Designing a nanobody against a Micromonospora PIN-domain protein

The target was a predicted nucleic acid-binding protein from Micromonospora that contains a PIN domain.

Target sequence: MFLDANVLYSRTLRDWICLLALESAYDLRYSEDVLAEWMYRLRRKRPELSEHAIGGQRRKFVAAFPNGMVTGCSPGSVPCPPDPDDRHVLAAALHGGVDVLVTNDRQGREAFPPECVRDHLEVQTADEFLDHVAEASMDLVWRVLARQLDYYRRTRGTGD

Starting nanobody, numbered sequentially along the chain: QVQLVESGGGLVQPGGSLRLSCAASGFPLSDFISSWVRQAPGEGFEWVSSIWPAGIVKDGDSAKGRFTTSRDDAKNTLYLQMSNLQPEDTGVYYCATLEIEGGRLQLYSWGQGTQVTVSS

Co-folded model of the target and the binder:
Amino acid sequence: MFLDANVLYSRTLRDWICLLALESAYDLRYSEDVLAEWMYRLRRKRPELSEHAIGGQRRKFVAAFPNGMVTGCSPGSVPCPPDPDDRHVLAAALHGGVDVLVTNDRQGREAFPPECVRDHLEVQTADEFLDHVAEASMDLVWRVLARQLDYYRRTRGTGD
Amino acid sequence: QVQLVESGGGLVQPGGSLRLSCAASGFPLSDFISSWVRQAPGEGFEWVSSIWPAGIVKDGDSAKGRFTTSRDDAKNTLYLQMSNLQPEDTGVYYCATLEIEGGRLQLYSWGQGTQVTVSS
Repeated sequence: MFLDANVLYSRTLRDWICLLALESAYDLRYSEDVLAEWMYRLRRKRPELSEHAIGGQRRKFVAAFPNGMVTGCSPGSVPCPPDPDDRHVLAAALHGGVDVLVTNDRQGREAFPPECVRDHLEVQTADEFLDHVAEASMDLVWRVLARQLDYYRRTRGTGD
Repeated sequence: QVQLVESGGGLVQPGGSLRLSCAASGFPLSDFISSWVRQAPGEGFEWVSSIWPAGIVKDGDSAKGRFTTSRDDAKNTLYLQMSNLQPEDTGVYYCATLEIEGGRLQLYSWGQGTQVTVSS
């Protein structure tokens, strides 16, 4: 799957996506332009963060998915979507050969109308992706709860 | 500083209703998976429900059709509305939060529990 910058900007979404990518072995794809847009938004929205902290988030993400970088594409290689600022996202997703493009809002879905995408590329909102995440992670959530709560309940029952 | 406090438990007759609350302090629930679990005397934990940061709710088998989980972000409180309660629903109900830290899902905090007793 290919990630839009507005998904990477959300720490909560990024953490879930990274967890499931590492657990499920599906391909996580991204581009330099999406990383740059993420960094730009982070600098604007979080001016208290140092450049070391911002660069650290980028480095950590790239280090976790070193083979996910999509290169060799140009926004001009796709005539859609009409907003030039979104063309780099679609161009990279199509060039990377991914099945799913994930974007964080309804404007992102509207930015990628059906005539701009191929039948093989699905555009999902963050909410649609998170519903899949919740369904796919139910067993993991329960296993973690059961193991750790049982430990703490026993120590609470045997302590003081 | 991090704390979860359950309340709203009590004694109720079969078929009755209760609303449980879990007030969080020291952290925003909306950044975590928040869950209800329960434990009957002498038994292991049973998953009741979980709510993801975006607000998506998934229910365990025991909760489907009878219980509703919600989160009020302004009050930083998790709710469990229980209806049509039966004796097998008797137990201590806990809220717990999970975080992703270092690429792993792990327990962040959990409460002391609130007793629910369903008895004729």

All structures and outcomes below came from structure prediction rather than measurement, and real binding may differ.

1. I56M, in the nanobody's CDR2, ranked worse than the starting design, which remained the incumbent. I56 had rested against target L130 and D131. With the longer, more flexible methionine, the nanobody could not be placed reliably, so no new contacts were available to explain the loss.

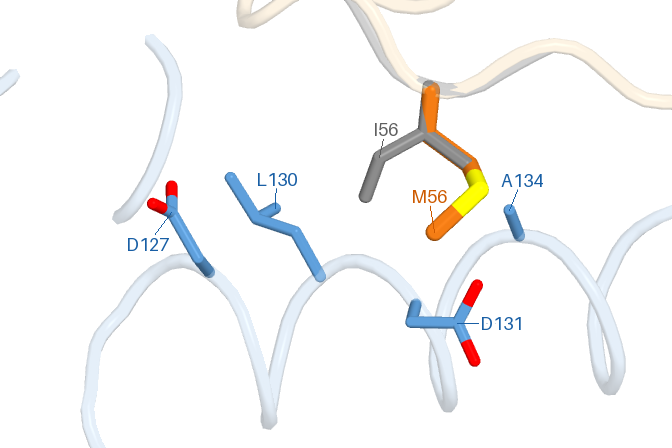
I56M overlaid on the earlier pose near target D127, L130, D131 and A134, with the old side chain gray, the new one orange and target residues blue. The close-ups each come from a single predicted structure, whose polar contacts are dashed; some don't hold up in repeat predictions, and the text doesn't count them.

2. L105R, in CDR3, gave a predicted loss and was dropped. The leucine had nestled among target W16, L19, L140, V141 and V144, and the variant's placement was uncertain. These neighbors are largely nonpolar and probably offered little compensation for burying a charge.

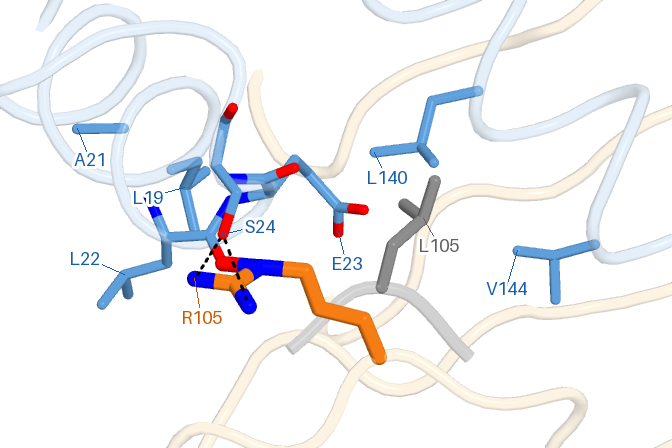
L105R with target L19, A21, L22, E23, S24, L140 and V144.

3. L98S made a poorer predicted binder, and the incumbent stood. L98, in CDR3, had lain against target V141 and L145. No dependable pose emerged with serine, which was plausibly too small and polar to cover that hydrophobic surface.

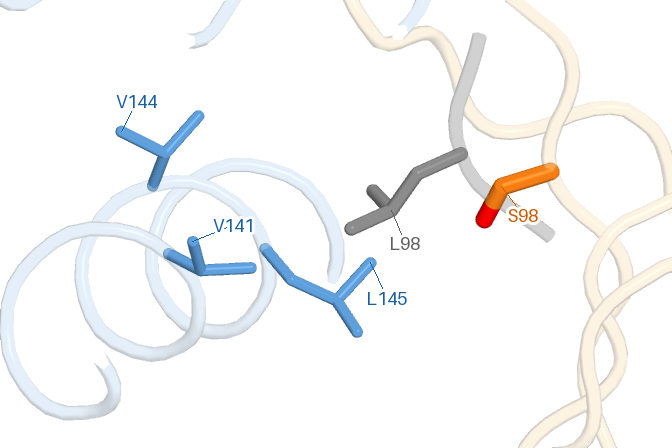
L98S with target V141, V144 and L145.

4. The CDR3 candidate L98P/G103F/L107P ranked worse and was discarded. Besides the contacts of L98, it put at risk those of L107, which lay against target Q148, L149 and Y152 and made a backbone hydrogen bond to Q148. G103 had only grazed target L19. Two prolines could have distorted the loop, but the pose was unresolved and no substitution could be blamed individually.

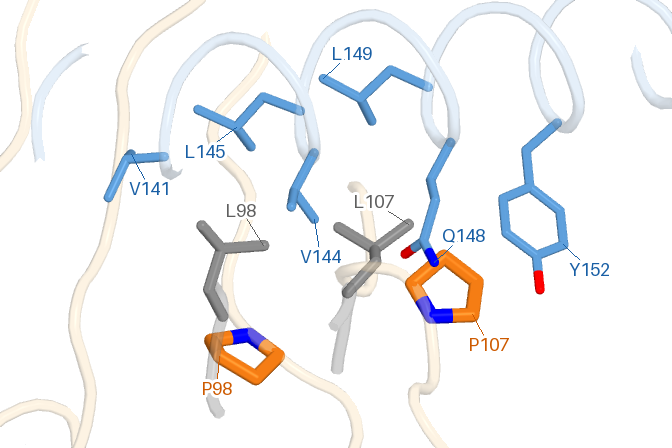
L107P and L98P overlaid on the earlier pose, with target V141, V144, L145, Q148, L149 and Y152.

5. P53F, in CDR2, left the ranking about level and was not kept. Proline had touched only target T12, whereas the phenyl ring also reached L13, W16 and L130. However, nanobody L105 lost contact with target L140, and L107 lost its hydrogen bond to Q148. The gain in one loop may have been offset in another.

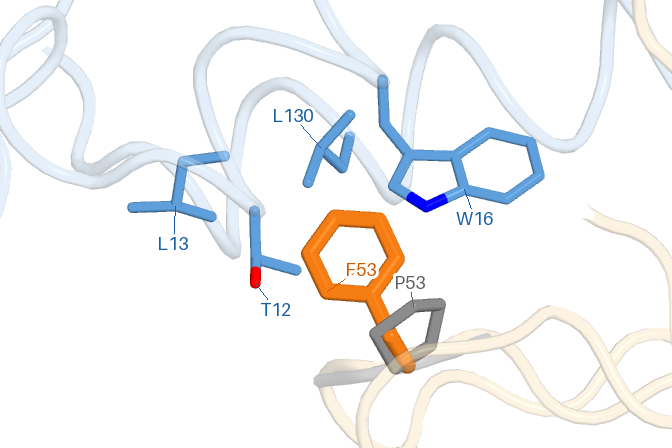
P53F with target T12, L13, W16 and L130.

6. I33L, in CDR1, brought a predicted gain and became the incumbent. Both isomers touched target W16 and V141, and framework residue F45 lost its contact with target W142. The contacts therefore did not explain the gain, although leucine's different branching may have fitted more comfortably.

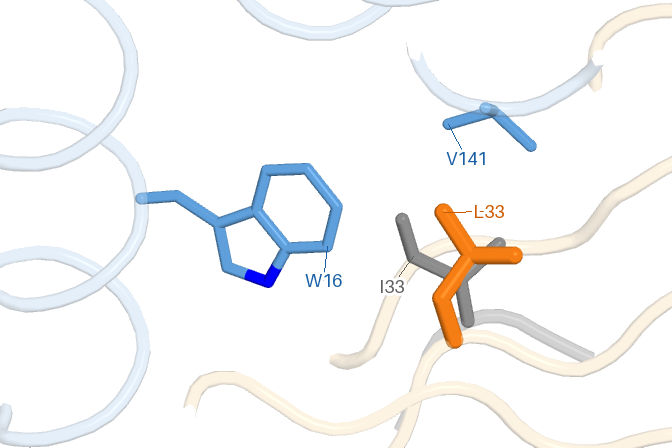
I33L with target W16 and V141.

7. With R104K, in CDR3, the ranking was essentially unchanged, and arginine stayed. Either side chain merely brushed target L19, while nanobody L98 lost contact with target V141 in the variant. Exchanging positive residues at the edge of the interface apparently mattered little.

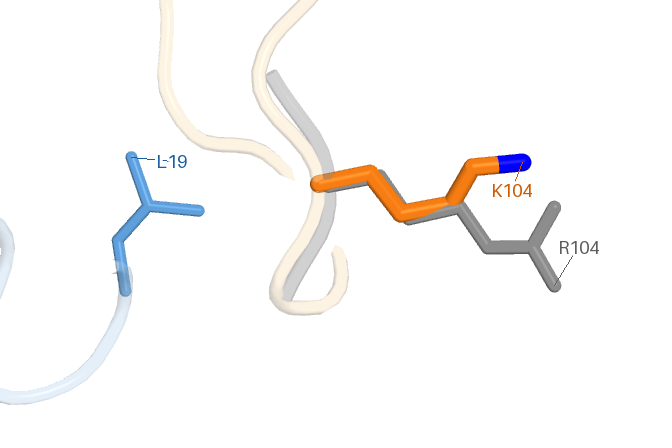
R104K with target L19.

8. I56M, now alongside L33, ranked worse than the incumbent and was rejected. Isoleucine had touched target L130 in this background, and methionine added D131. Framework V37 gained target L145, but CDR3 residues L98 and L105 lost V141 and L140, respectively. Those lost hydrophobic contacts may have outweighed the additions.

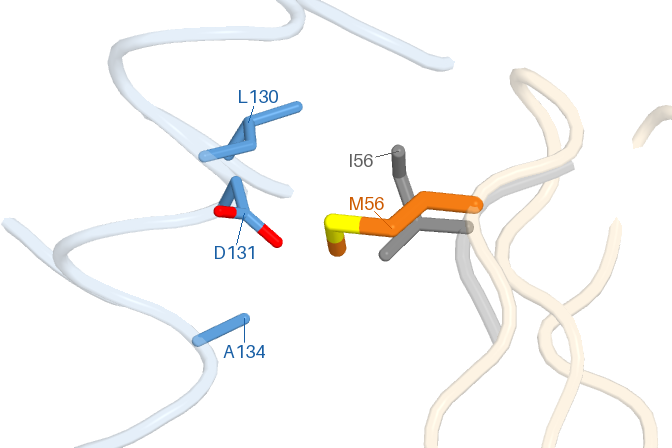
I56M with target L130, D131 and A134.

9. P53H/I100F/L105R was a far poorer predicted binder and was abandoned. P53 had met target T12, and I100, in CDR3, had rested on D15, W16 and L19. The candidate had no trustworthy pose. L105R had already been unfavorable alone, making it a likely contributor, but the other two effects could not be separated.

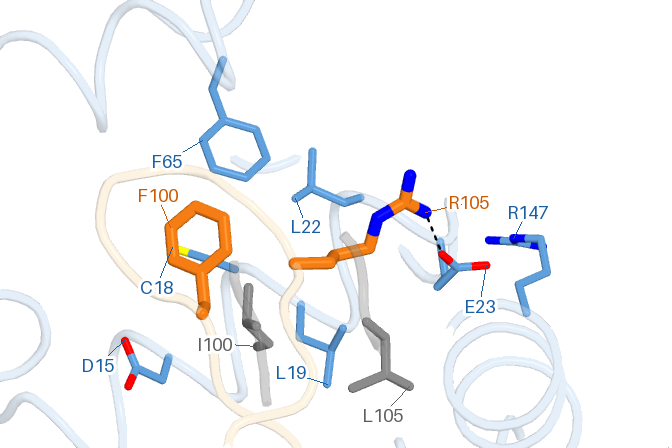
L105R and I100F with target D15, C18, L19, L22, E23, F65 and R147.

10. L105F produced a large predicted loss, so leucine was retained. The model no longer settled on a pose. Since phenylalanine is also hydrophobic, the site formed by target W16, L19, L140, V141 and V144 seemed to select for shape as well, perhaps leaving too little room for a rigid ring.

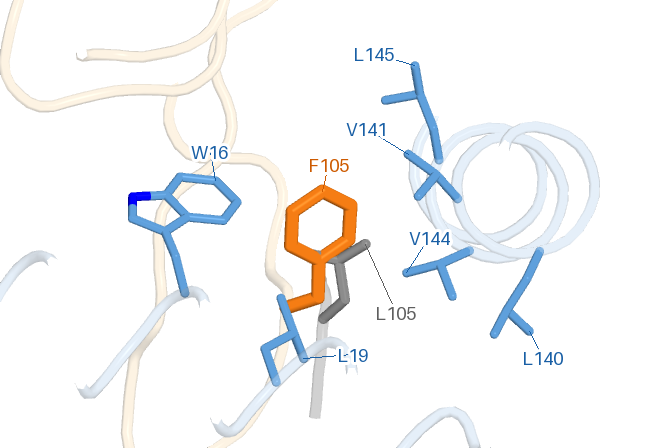
L105F with target W16, L19, L140, V141, V144 and L145.

11. A54W, in CDR2, ranked better and joined L33 in the new incumbent. Alanine had reached only target L130. Tryptophan spread across L13, W16, L130 and V133 and formed a hydrogen bond to the backbone of L130. Its broad indole ring probably covered nonpolar surface that a methyl group had left exposed.

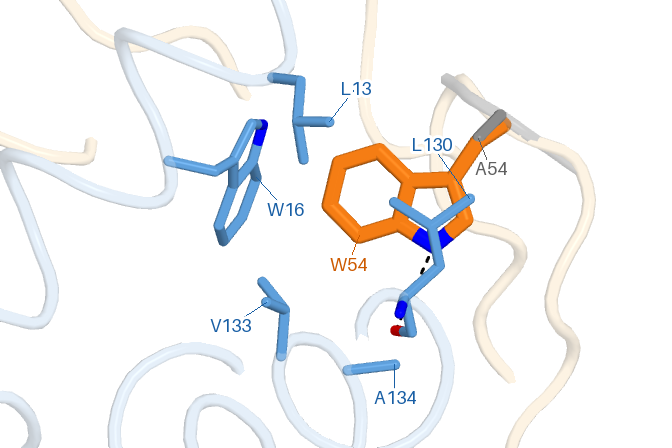
A54W with target L13, W16, L130, V133 and A134.

12. L33S/I56M/K58R was a better predicted binder, and all three substitutions were carried forward. S33 kept target W16 but gave up V141, while M56 touched D131 and A134 as isoleucine had in the incumbent. In CDR2, R58 preserved the lysine's salt bridge to target D131 and contact with M138, but lost A134 and the salt bridge to E135. Nearby, nanobody W52 gained target M138 and V141 while losing A134 and a hydrogen bond to S137. W54 gained target D127 and lost its hydrogen bond to L130. The smaller serine may have let W52 settle onto V141, but no substitution could be credited alone. I56M, twice unfavorable by itself, may have been helped by its new neighbors or simply carried along.

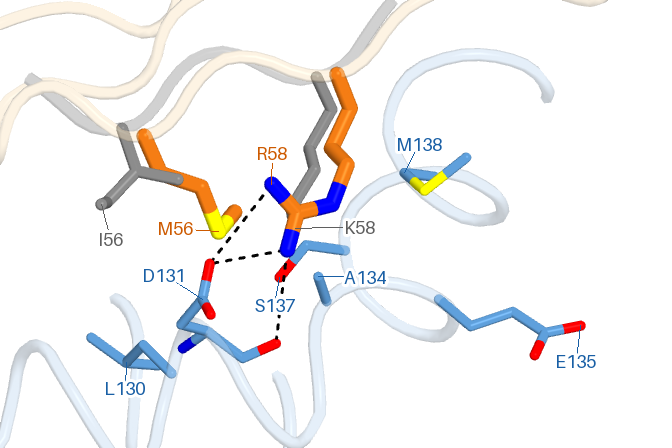
K58R and I56M with target L130, D131, A134, E135, S137 and M138.

13. W54L/M56N/L107H ranked far worse and was not adopted. W54 had covered target L13, W16, D127 and L130, M56 had met D131 and A134, and L107 had met Q148, L149 and Y152. Shrinking the first side chain and making the others polar plausibly weakened packing in both CDR2 and CDR3, though the pose was too uncertain to confirm this.

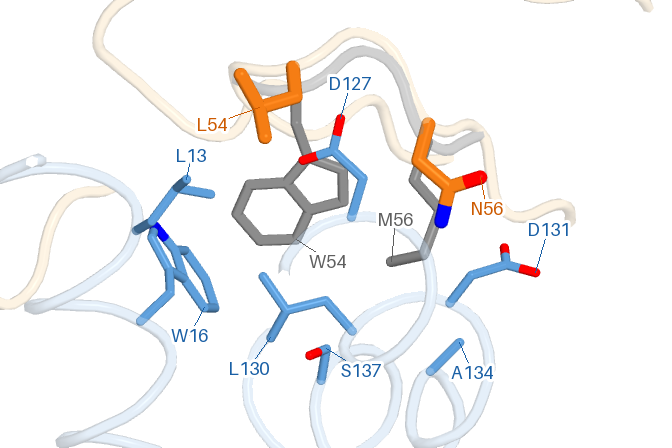
W54L and M56N overlaid on the earlier pose, with target L13, W16, D127, L130, D131, A134 and S137.

14. A large predicted loss followed L105E, and the incumbent held. Replacing the leucine that lay among target W16, L19, L140, V141 and V144 again left no credible pose. A positive charge, an aromatic ring and a negative charge had now all lost here, suggesting a need for a nonpolar side chain of about leucine's size.

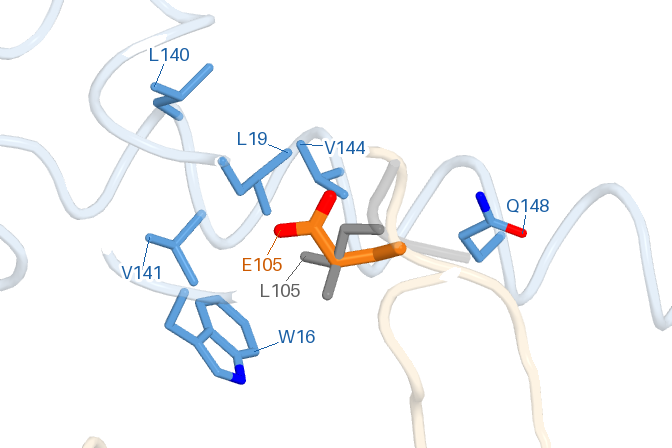
L105E with target W16, L19, L140, V141, V144 and Q148.

15. P28T, in CDR1, made no appreciable difference to the ranking and was not retained. Neither residue made a lasting contact with the target, which probably explained the tolerance. Nanobody W54 lost target L13 without evident cost.

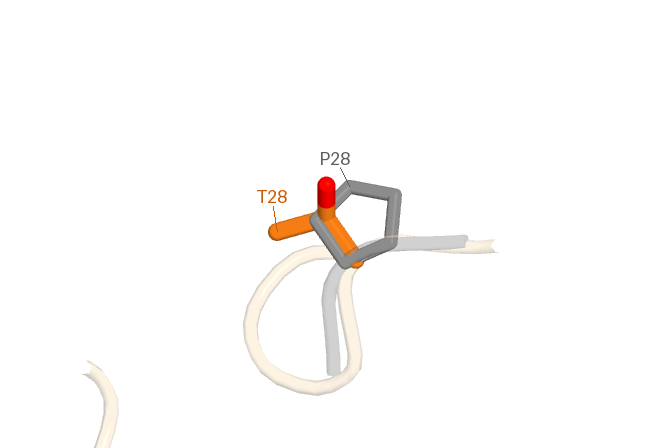
P28T, with no target residue close enough to be drawn.

16. L107F ranked about even with the incumbent, which kept its leucine. The ring maintained contact with target Q148 and Y152 and exchanged L149 for L145, while the backbone hydrogen bond to Q148 disappeared. Unlike position 105, this site seemed able to accommodate an aromatic side chain.

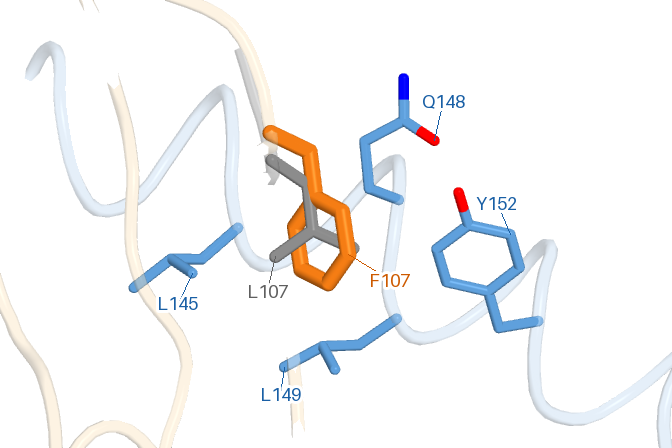
L107F with target L145, Q148, L149 and Y152.

17. W54V/M56I/I100L was a much poorer predicted binder and was set aside. No reliable pose was found, although all three replacements were hydrophobic. Valine could hardly span the tryptophan's patch of target L13, W16, D127 and L130, a plausible cause. Altered packing of position 56 on target D131 and A134, or of position 100 on D15, W16 and L19, could also have contributed.

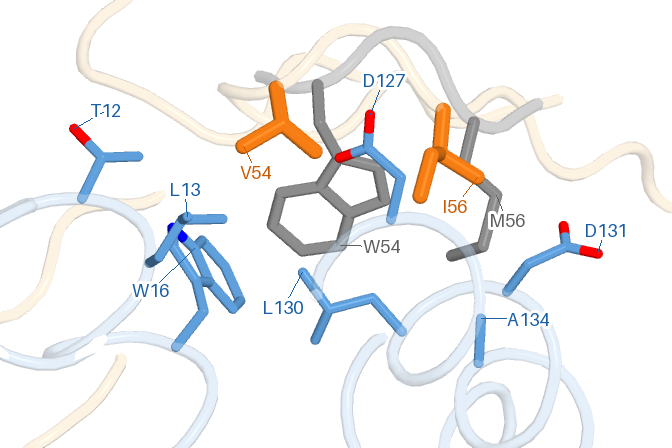
W54V and M56I with target T12, L13, W16, D127, L130, D131 and A134.

18. R104K, retested in the current background, again ranked about the same and was not kept. Both residues only skimmed target L19, consistent with a peripheral role.

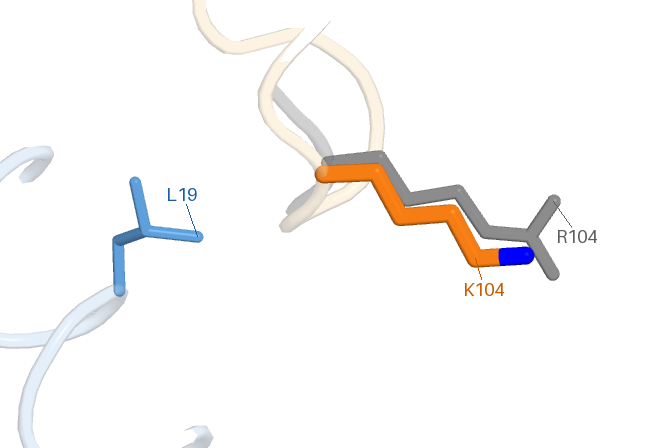
R104K beside target L19.

The best design was candidate 12, which carried I33S/A54W/I56M/K58R relative to the start. It ranked far better than the starting nanobody, with a moderately confident predicted interface.

Final sequence: QVQLVESGGGLVQPGGSLRLSCAASGFPLSDFSSSWVRQAPGEGFEWVSSIWPWGMVRDGDSAKGRFTTSRDDAKNTLYLQMSNLQPEDTGVYYCATLEIEGGRLQLYSWGQGTQVTVSS

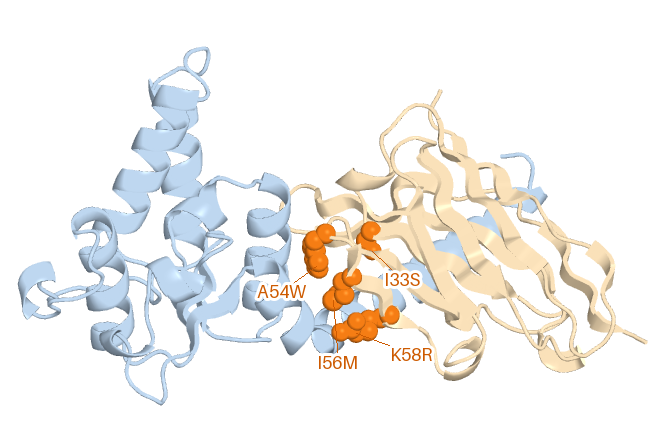
The whole final complex, with the target pale blue, the nanobody pale orange and side chains that differ from the start as orange spheres.

The predictions favored a binder that covered the target's largely hydrophobic helical surface with well-fitted side chains. In CDR3, they favored leucine at 105, among target W16, L19, L140, V141 and V144, and leucine over serine at 98, against V141, V144 and L145. I100 covered target D15, W16 and L19 but was never changed alone. Position 107 accepted leucine or phenylalanine beside target Q148 and Y152.

In CDR2, the predictions favored tryptophan at 54, against target L13, W16 and L130, with W52 covering W16, S137, M138 and V141. Either lysine or arginine at 58 formed a salt bridge to target D131. S33 and M56 were supported only in combination with R58. The untested framework residues V37, F45, W47 and W110 extended the interface across target M138, W142, L149, Y152, R153 and R156.

The changes to avoid, by these predictions, were a charge or a phenyl ring at nanobody position 105, serine at 98 and I56M on its own. Combinations that shrank W54 or put prolines at 98 and 107 were also disfavored, while the substitutions tried at 28 and 104 offered no predicted gain.